# A nanobody against a bacterial MoaD/ThiS family protein

The surface this nanobody covers runs across several strands of a bacterial MoaD/ThiS family protein. It is largely hydrophobic, bordered on one side by a short helix and nearby arginines, and it extends onto the proline-rich tail.

Target sequence: MVEVKVTFVGLIQRVVGRREEAIRLPQEATLESLIGELVSRYGRELEERLLENGELAAHATVLVNGQNALNCGGLKTRLDEGSPNQVEIVLLGPPLMGG

Starting nanobody: EVQLVESGGGVVQPGGSLRLSCAASGSISGIQIMAWYRQAPGKQRELVALILSDGRSASADSVKGRFTISRVNAKDTVYLQMNSLRPEDTALYYCYMLEDLEDDVEDYWGQGTLVTVSS

In silico complex, binder last:
Amino acid sequence: MVEVKVTFVGLIQRVVGRREEAIRLPQEATLESLIGELVSRYGRELEERLLENGELAAHATVLVNGQNALNCGGLKTRLDEGSPNQVEIVLLGPPLMGG
Amino acid sequence: EVQLVESGGGVVQPGGSLRLSCAASGSISGIQIMAWYRQAPGKQRELVALILSDGRSASADSVKGRFTISRVNAKDTVYLQMNSLRPEDTALYYCYMLEDLEDDVEDYWGQGTLVTVSS
């Protein structure tokens, strides 16, 4: 089992209703595993804010141990055993409906 | 009454540089996130870069290696250093700040500063 401390930053707090949560995941967990657990806990509203076509949404930023997940594997970013992993999920204002 | 005051936009040639700045005015207690968005004509507003209060930052792939976000917490000010500018960087650039309140969050948007990259 790996333990992940999740911090919810920005407008995501209105969906989840808390600032942080500790989540235990199986070994070999990835960011996708974490998001799946969060979606199980908070439902489709969280999924729709964080994911777009099976990938992280453009307006959602996830930091894994201080590094942007898009720069280190996206949803496949490893949350391996080793040290407590810290994941910050940052949801800022939604993109405007463009043209 | 918090207002975000942006400056630094303008017209530059391809390959040029600009530095945008944005400061919060008014009474604001703690800014957890400062960010820059941009919106080109006919496109959706997109996140360009964000920076957390402890200095950790993230940026869009399209500007990686060319744009650098920074902040000065004592001044409630965020900067965007834009280097190696390209015509596709032409957009209205918006400052964004997220205030962390005890039981909620509050976000603020600037009015935007125009950056035009053309010959």

Every structure and outcome here comes from a computer prediction, and none from an experiment. Numbering is sequential along each chain, not an antibody scheme. Target residues are always identified as such; all others are the binder's. Each mutant is made from, and compared with, the working design, meaning the best so far.

## CDR3 and the target's tail

The first mutant is Y96F+D100A+V105P. Y96 packs on target L92 and hydrogen-bonds to the backbone of target G93, D100 forms a salt bridge with target R19, and V105 rests on target L11 with a backbone hydrogen bond to target R14. Predicted affinity decreases sharply, and no reliable pose emerges. Losing the tyrosine hydroxyl, losing the charge or constraining the loop with proline could each contribute.

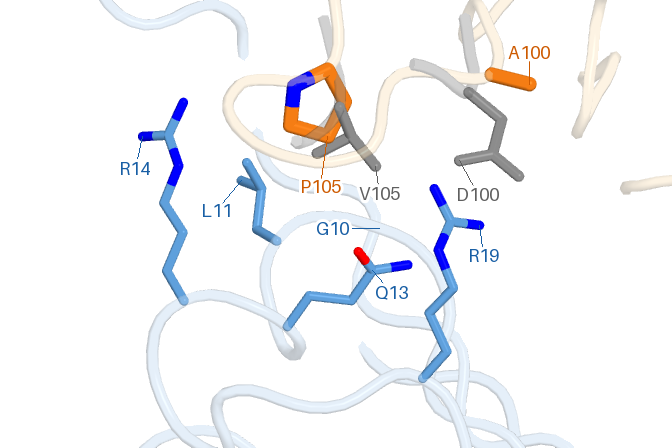
V105P and D100A near target L11, R14 and R19, with old side chains gray, new ones orange and target residues blue. Dashes in these pictures mark polar contacts in a single prediction; the description keeps to bonds found in a majority of the models.

Y96W alone replaces the tyrosine that meets target L92 and G93. It is predicted to weaken binding greatly, leaving the binder's placement uncertain. Tryptophan is bulkier and lacks the hydroxyl, so the site probably needs tyrosine's shape, its hydrogen bond or both.

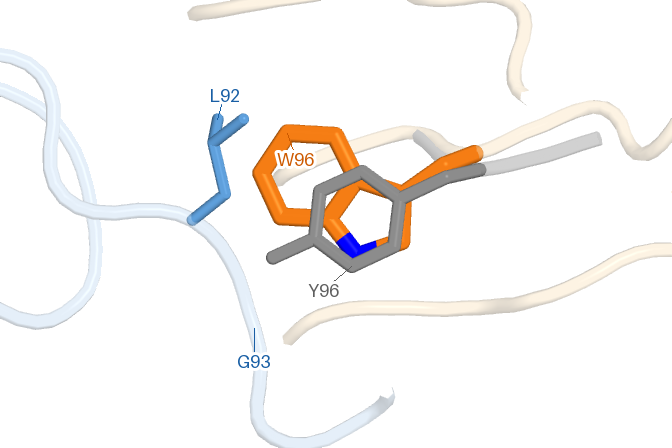
Y96W beside target L92 and G93.

## CDR2 and the target's strands

L50D+R56K changes a leucine lying on target T61 and V90 and an arginine that packs and pairs with target E88. The predicted effect is negative, with no dependable pose. A carboxylate on a largely nonpolar patch is a plausible cause, though lysine may also substitute poorly for arginine.

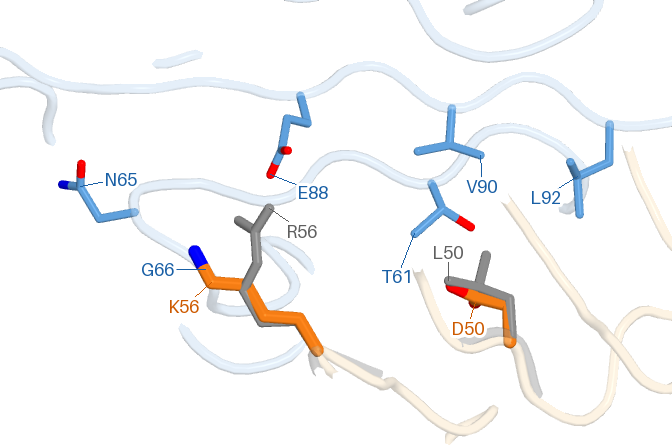
L50D and R56K, overlaid on the earlier design's pose, near target T61, E88 and V90.

In L52I+A58H+D103Y, the original L52 grazes target E88, A58 packs on target L63, and D103 has no stable partner. Predicted affinity holds about level. H58 trades target L63 for target T61 and N68, hydrogen-bonding to the latter, while I52 and Y103 add nothing. The exchange may simply break even.

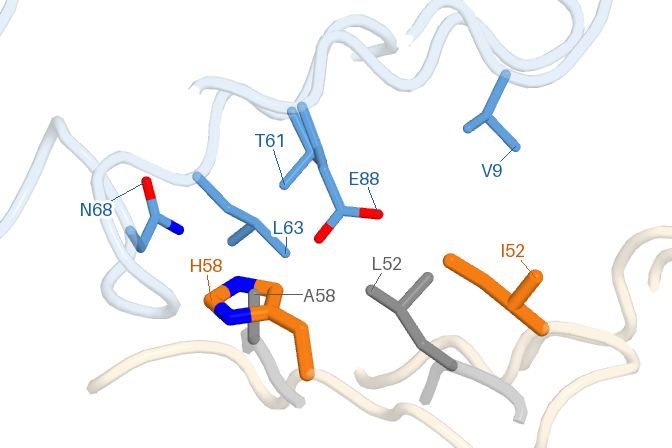
A58H and L52I among target V9, T61, L63, N68 and E88.

## CDR3 and the helical edge

D107N neutralizes a side chain that only brushes target L11 and G93. Binding is expected to stay much the same. N107 keeps those faint contacts, suggesting that the charge matters little.

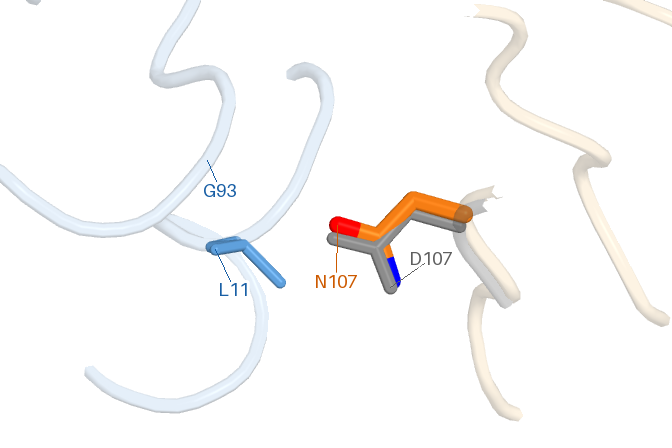
D107N near target L11 and G93.

D100A, now by itself, removes the carboxylate paired with target R19. The predicted effect is neutral, although A100 makes no lasting contact. Exposed salt bridges often gain little over hydration, which may apply here. The first mutant's loss therefore points toward Y96F, V105P or the combination.

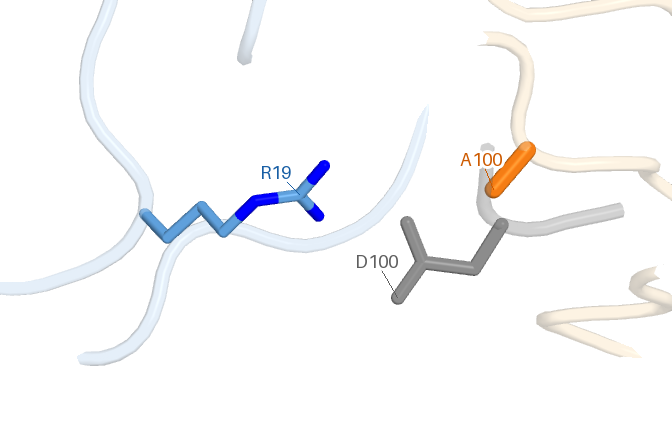
D100A beside target R19.

A35Y+A58N+V105M alters a light touch on target L92, the packing on target L63, and the valine at target L11 and R14. This is expected to reduce affinity severely, and the pose becomes unreliable. All three side chains grow, so crowding is plausible, but no single edit can be blamed.

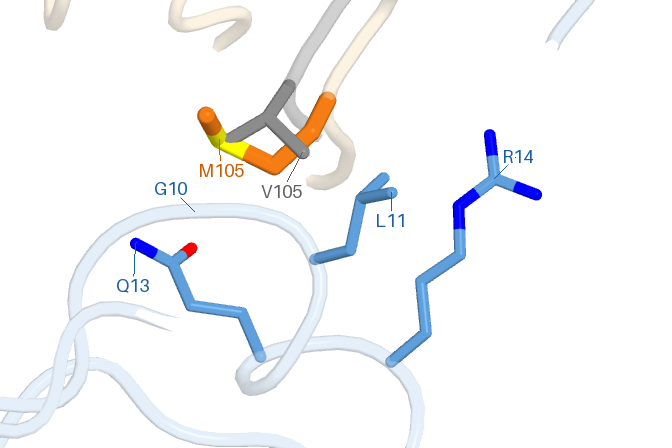
V105M near target G10, L11, Q13 and R14.

R56H+D103E+V105R replaces the partner of target E88, the uninvolved D103 and the same valine. Predicted affinity decreases steeply, without a well-defined complex. Histidine is short and mostly uncharged, and R105 would bring positive charge near target R14; either could hurt.

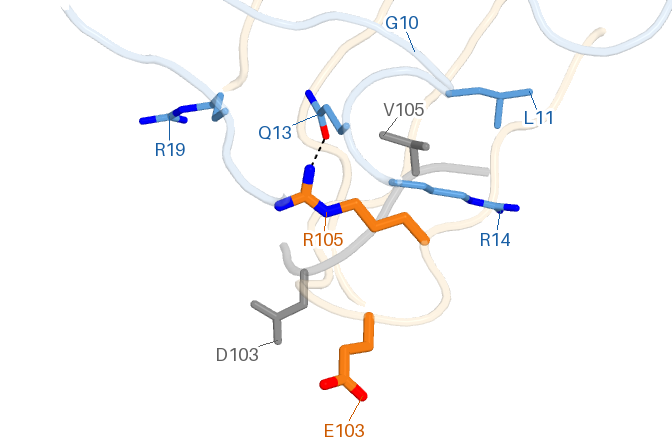
V105R and D103E near target L11, R14 and R19.

D104G removes the side chain that forms a salt bridge with target R14. Predicted binding is essentially unchanged, and G104 only skims target R19. This ion pair also appears dispensable, so the starting design remains the working design.

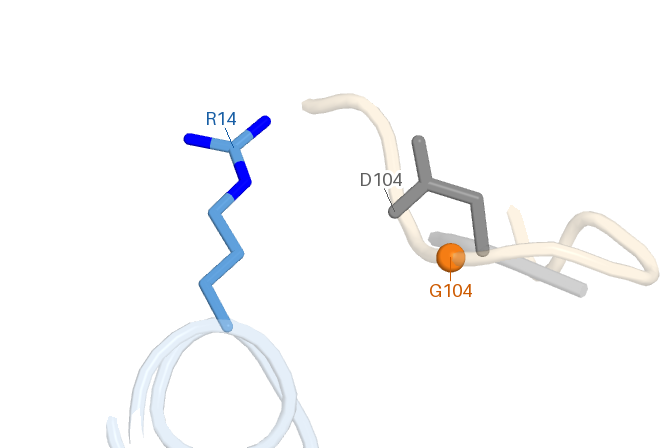
D104G beside target R14.

## The hydrophobic face and its rim

I33F+R56T+L101W changes the isoleucine covering target V9, V90 and L92, the arginine at target E88, and a leucine grazing target R19. The predicted effect is strongly negative, and no trustworthy pose results. Two larger rings and a lost charge offer several possible explanations.

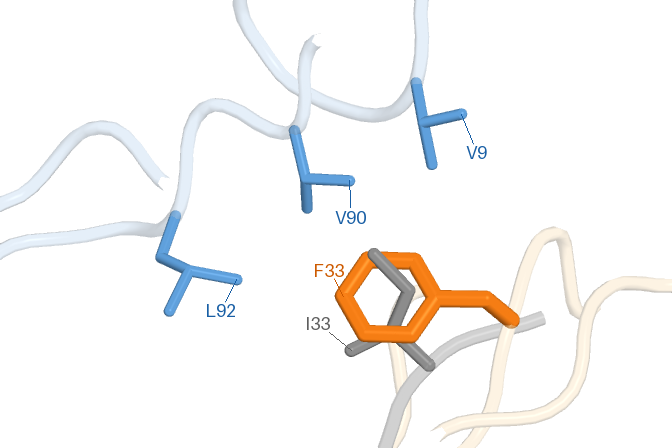
I33F against target V9, V90 and L92.

L52F enlarges the leucine that just reaches target E88. It is predicted to strengthen binding, and the mutant becomes the working design. F52 packs on target V9 and L63. The ring probably covers hydrophobic surface that neither leucine nor the earlier isoleucine reaches.

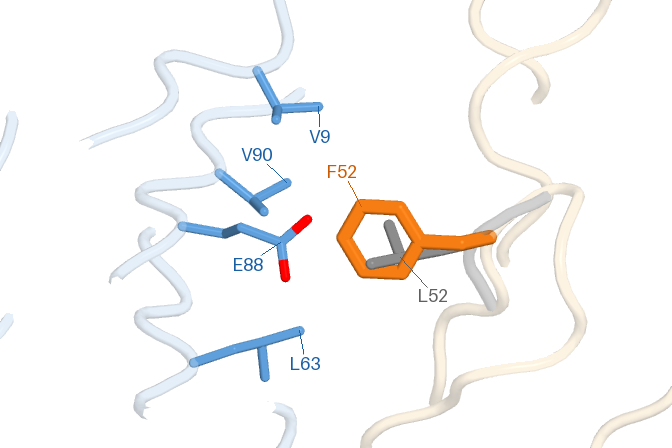
L52F among target V9, L63, E88 and V90.

L50V+R56K+D100P edits the packing on target T61 and the salt bridges to target E88 and R19. A large decrease in affinity is predicted, with the binding mode unresolved. Valine may fall short, lysine may pair less well, or proline may distort CDR3. Both mutants changing L50 and R56 together fare poorly, leaving their roles entangled.

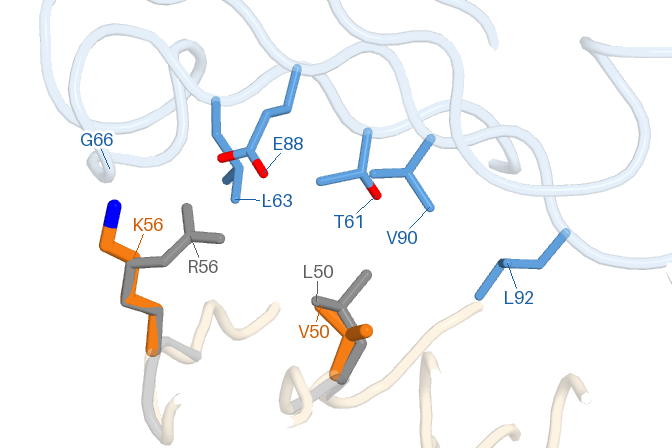
R56K and L50V, overlaid on the earlier design's pose, near target T61, E88, V90 and L92.

S59Q lengthens a residue in marginal contact with target N68. Predicted affinity hardly moves. Q59 remains just as marginal, presumably because it lies at the rim.

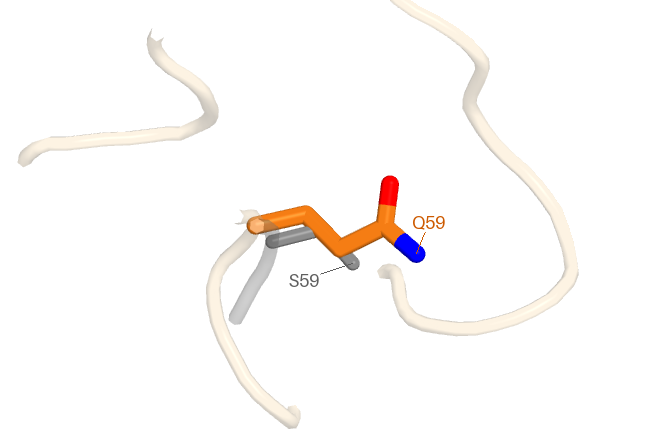
S59Q, with no target residue near enough to be drawn.

In A58Y+L98Y+V105N, A58 starts out brushing target T61, L63 and N68, L98 packs on target G10, and V105 meets target L11 and R14. The set is predicted to weaken binding substantially and yields no credible pose. The tyrosines may crowd the interface, while asparagine is a polar partner for target L11.

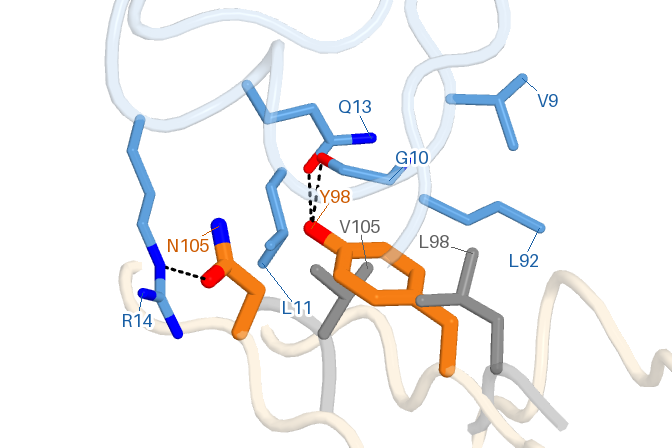
V105N and L98Y near target G10, L11, R14 and L92.

## CDR1 and neighboring loops

I31N makes a residue with no consistent target contact polar. No appreciable change in affinity is expected, and N31 also stays clear. Elsewhere, Y37 gains a hydrogen bond to the backbone of target G93, L50 packs on target L92, and F52 on target V90. These may be minor shifts in pose.

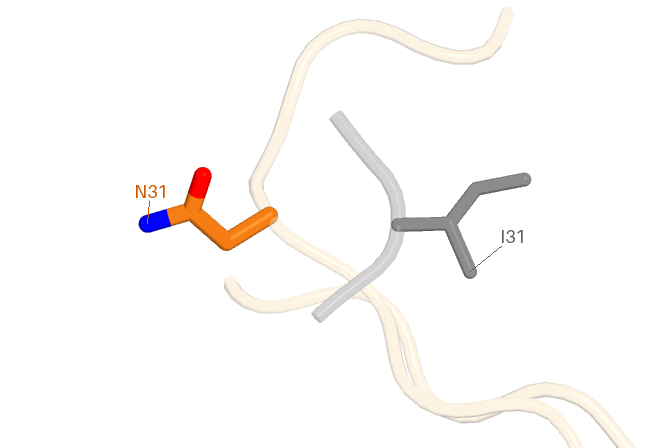
I31N, with no target residue within drawing range.

Q32N shortens a glutamine that rests on target V9. The predicted effect is negligible. N32 loses that contact, while the same Y37 and L50 contacts appear and L98 reaches target L11, perhaps compensating. Neither CDR1 edit is adopted at this point.

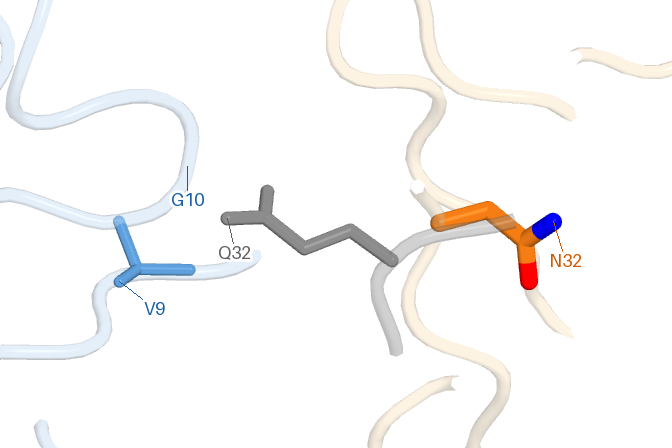
Q32N near target V9 and G10.

I33F, alone this time, replaces the isoleucine on target V9, V90 and L92. It is expected to reduce affinity. F33 keeps target V9 and V90 but loses target L92; L50 also leaves target T61, and Y96 loses its hydrogen bond to target G93. The ring seems to push the binder out of its close fit, consistent with the earlier mutant containing I33F.

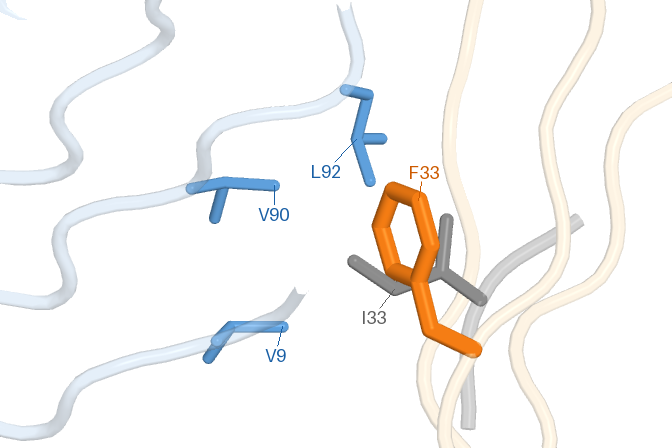
I33F beside target V9, V90 and L92.

G30S+I31N+A58V combines two positions lacking stable target contacts with the alanine that brushes target T61, L63 and N68. Predicted affinity increases, making this the working design. V58 packs on target T61, while S30 and N31 remain uninvolved. L50 gains target L92, F52 gains target V90 and L98 gains target L11, though I33 loses target V9. Valine may fill a small gap, but an indirect CDR1 effect is also possible.

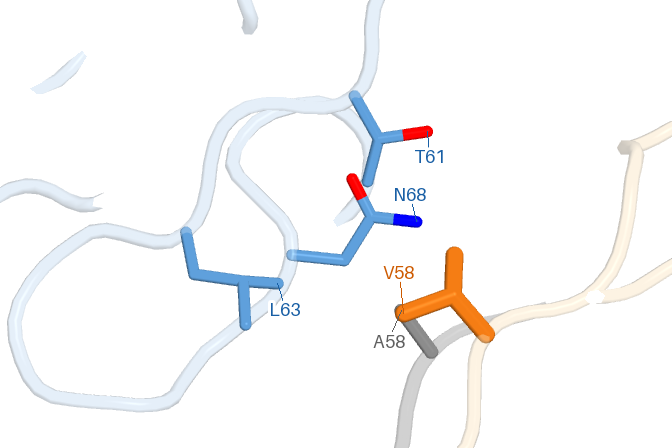
A58V near target T61, L63 and N68.

Q32N+D104G changes a glutamine now without a steady target contact and the aspartate paired with target R14. The pair is expected to enhance affinity and is carried forward. Neither new residue holds a contact, and E102 loses a backbone hydrogen bond to target R19. The contacts do not explain the gain, and each edit alone was predicted to be neutral in an earlier design.

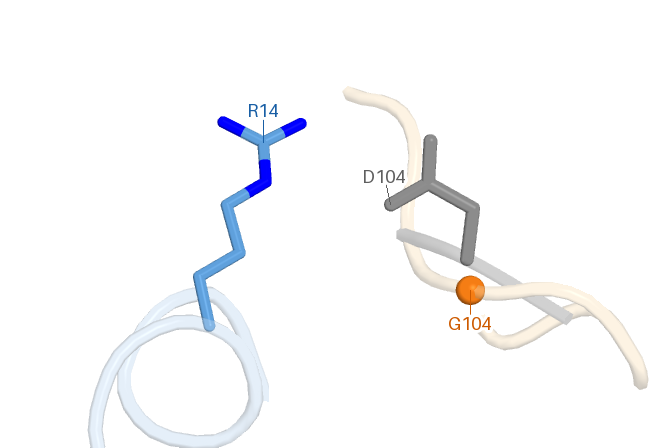
D104G next to target R14.

## The resulting complex

The best design overall carries G30S+I31N+Q32N+L52F+A58V+D104G. Its predicted binding is much stronger than that of the starting nanobody, although the modelled interface is only moderately certain.

Final nanobody: EVQLVESGGGVVQPGGSLRLSCAASGSISSNNIMAWYRQAPGKQRELVALIFSDGRSVSADSVKGRFTISRVNAKDTVYLQMNSLRPEDTALYYCYMLEDLEDGVEDYWGQGTLVTVSS

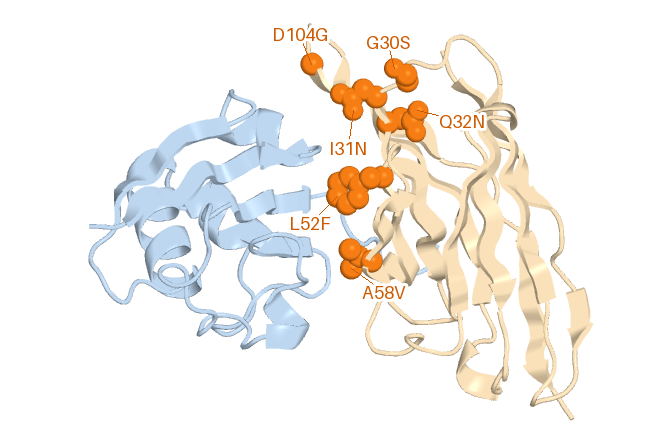
The whole final complex, with the target pale blue, the binder pale orange and side chains that differ from the start as orange spheres.

## What this target asks of a binder

The predictions favor closely fitted hydrophobic coverage of the target's strands and tail. Target L92 is central, contacted by I33, L50, Y96 and L98, while Y37 and Y96 hydrogen-bond to the backbone of target G93. Keep tyrosine at 96 and isoleucine at 33, since enlarging either is predicted to weaken binding.

Position 52 is where an aromatic ring pays off in the predictions, with phenylalanine covering target L63 and V90. A compact valine at 58 suits target T61, though its benefit is not isolated.

Keeping L50, V105 against target G10, L11 and R14, and R56 paired with target E88 is the cautious choice. Every mutant changing one of them is predicted to bind less well, but each carries other edits too. The salt bridges from D100 and D104 appear individually optional, and positions 31, 32, 59 and 107 tolerate the polar edits tried. Avoid extra bulk around target L92, and be wary of placing charged or polar side chains on the hydrophobic contacts at 50 and 105.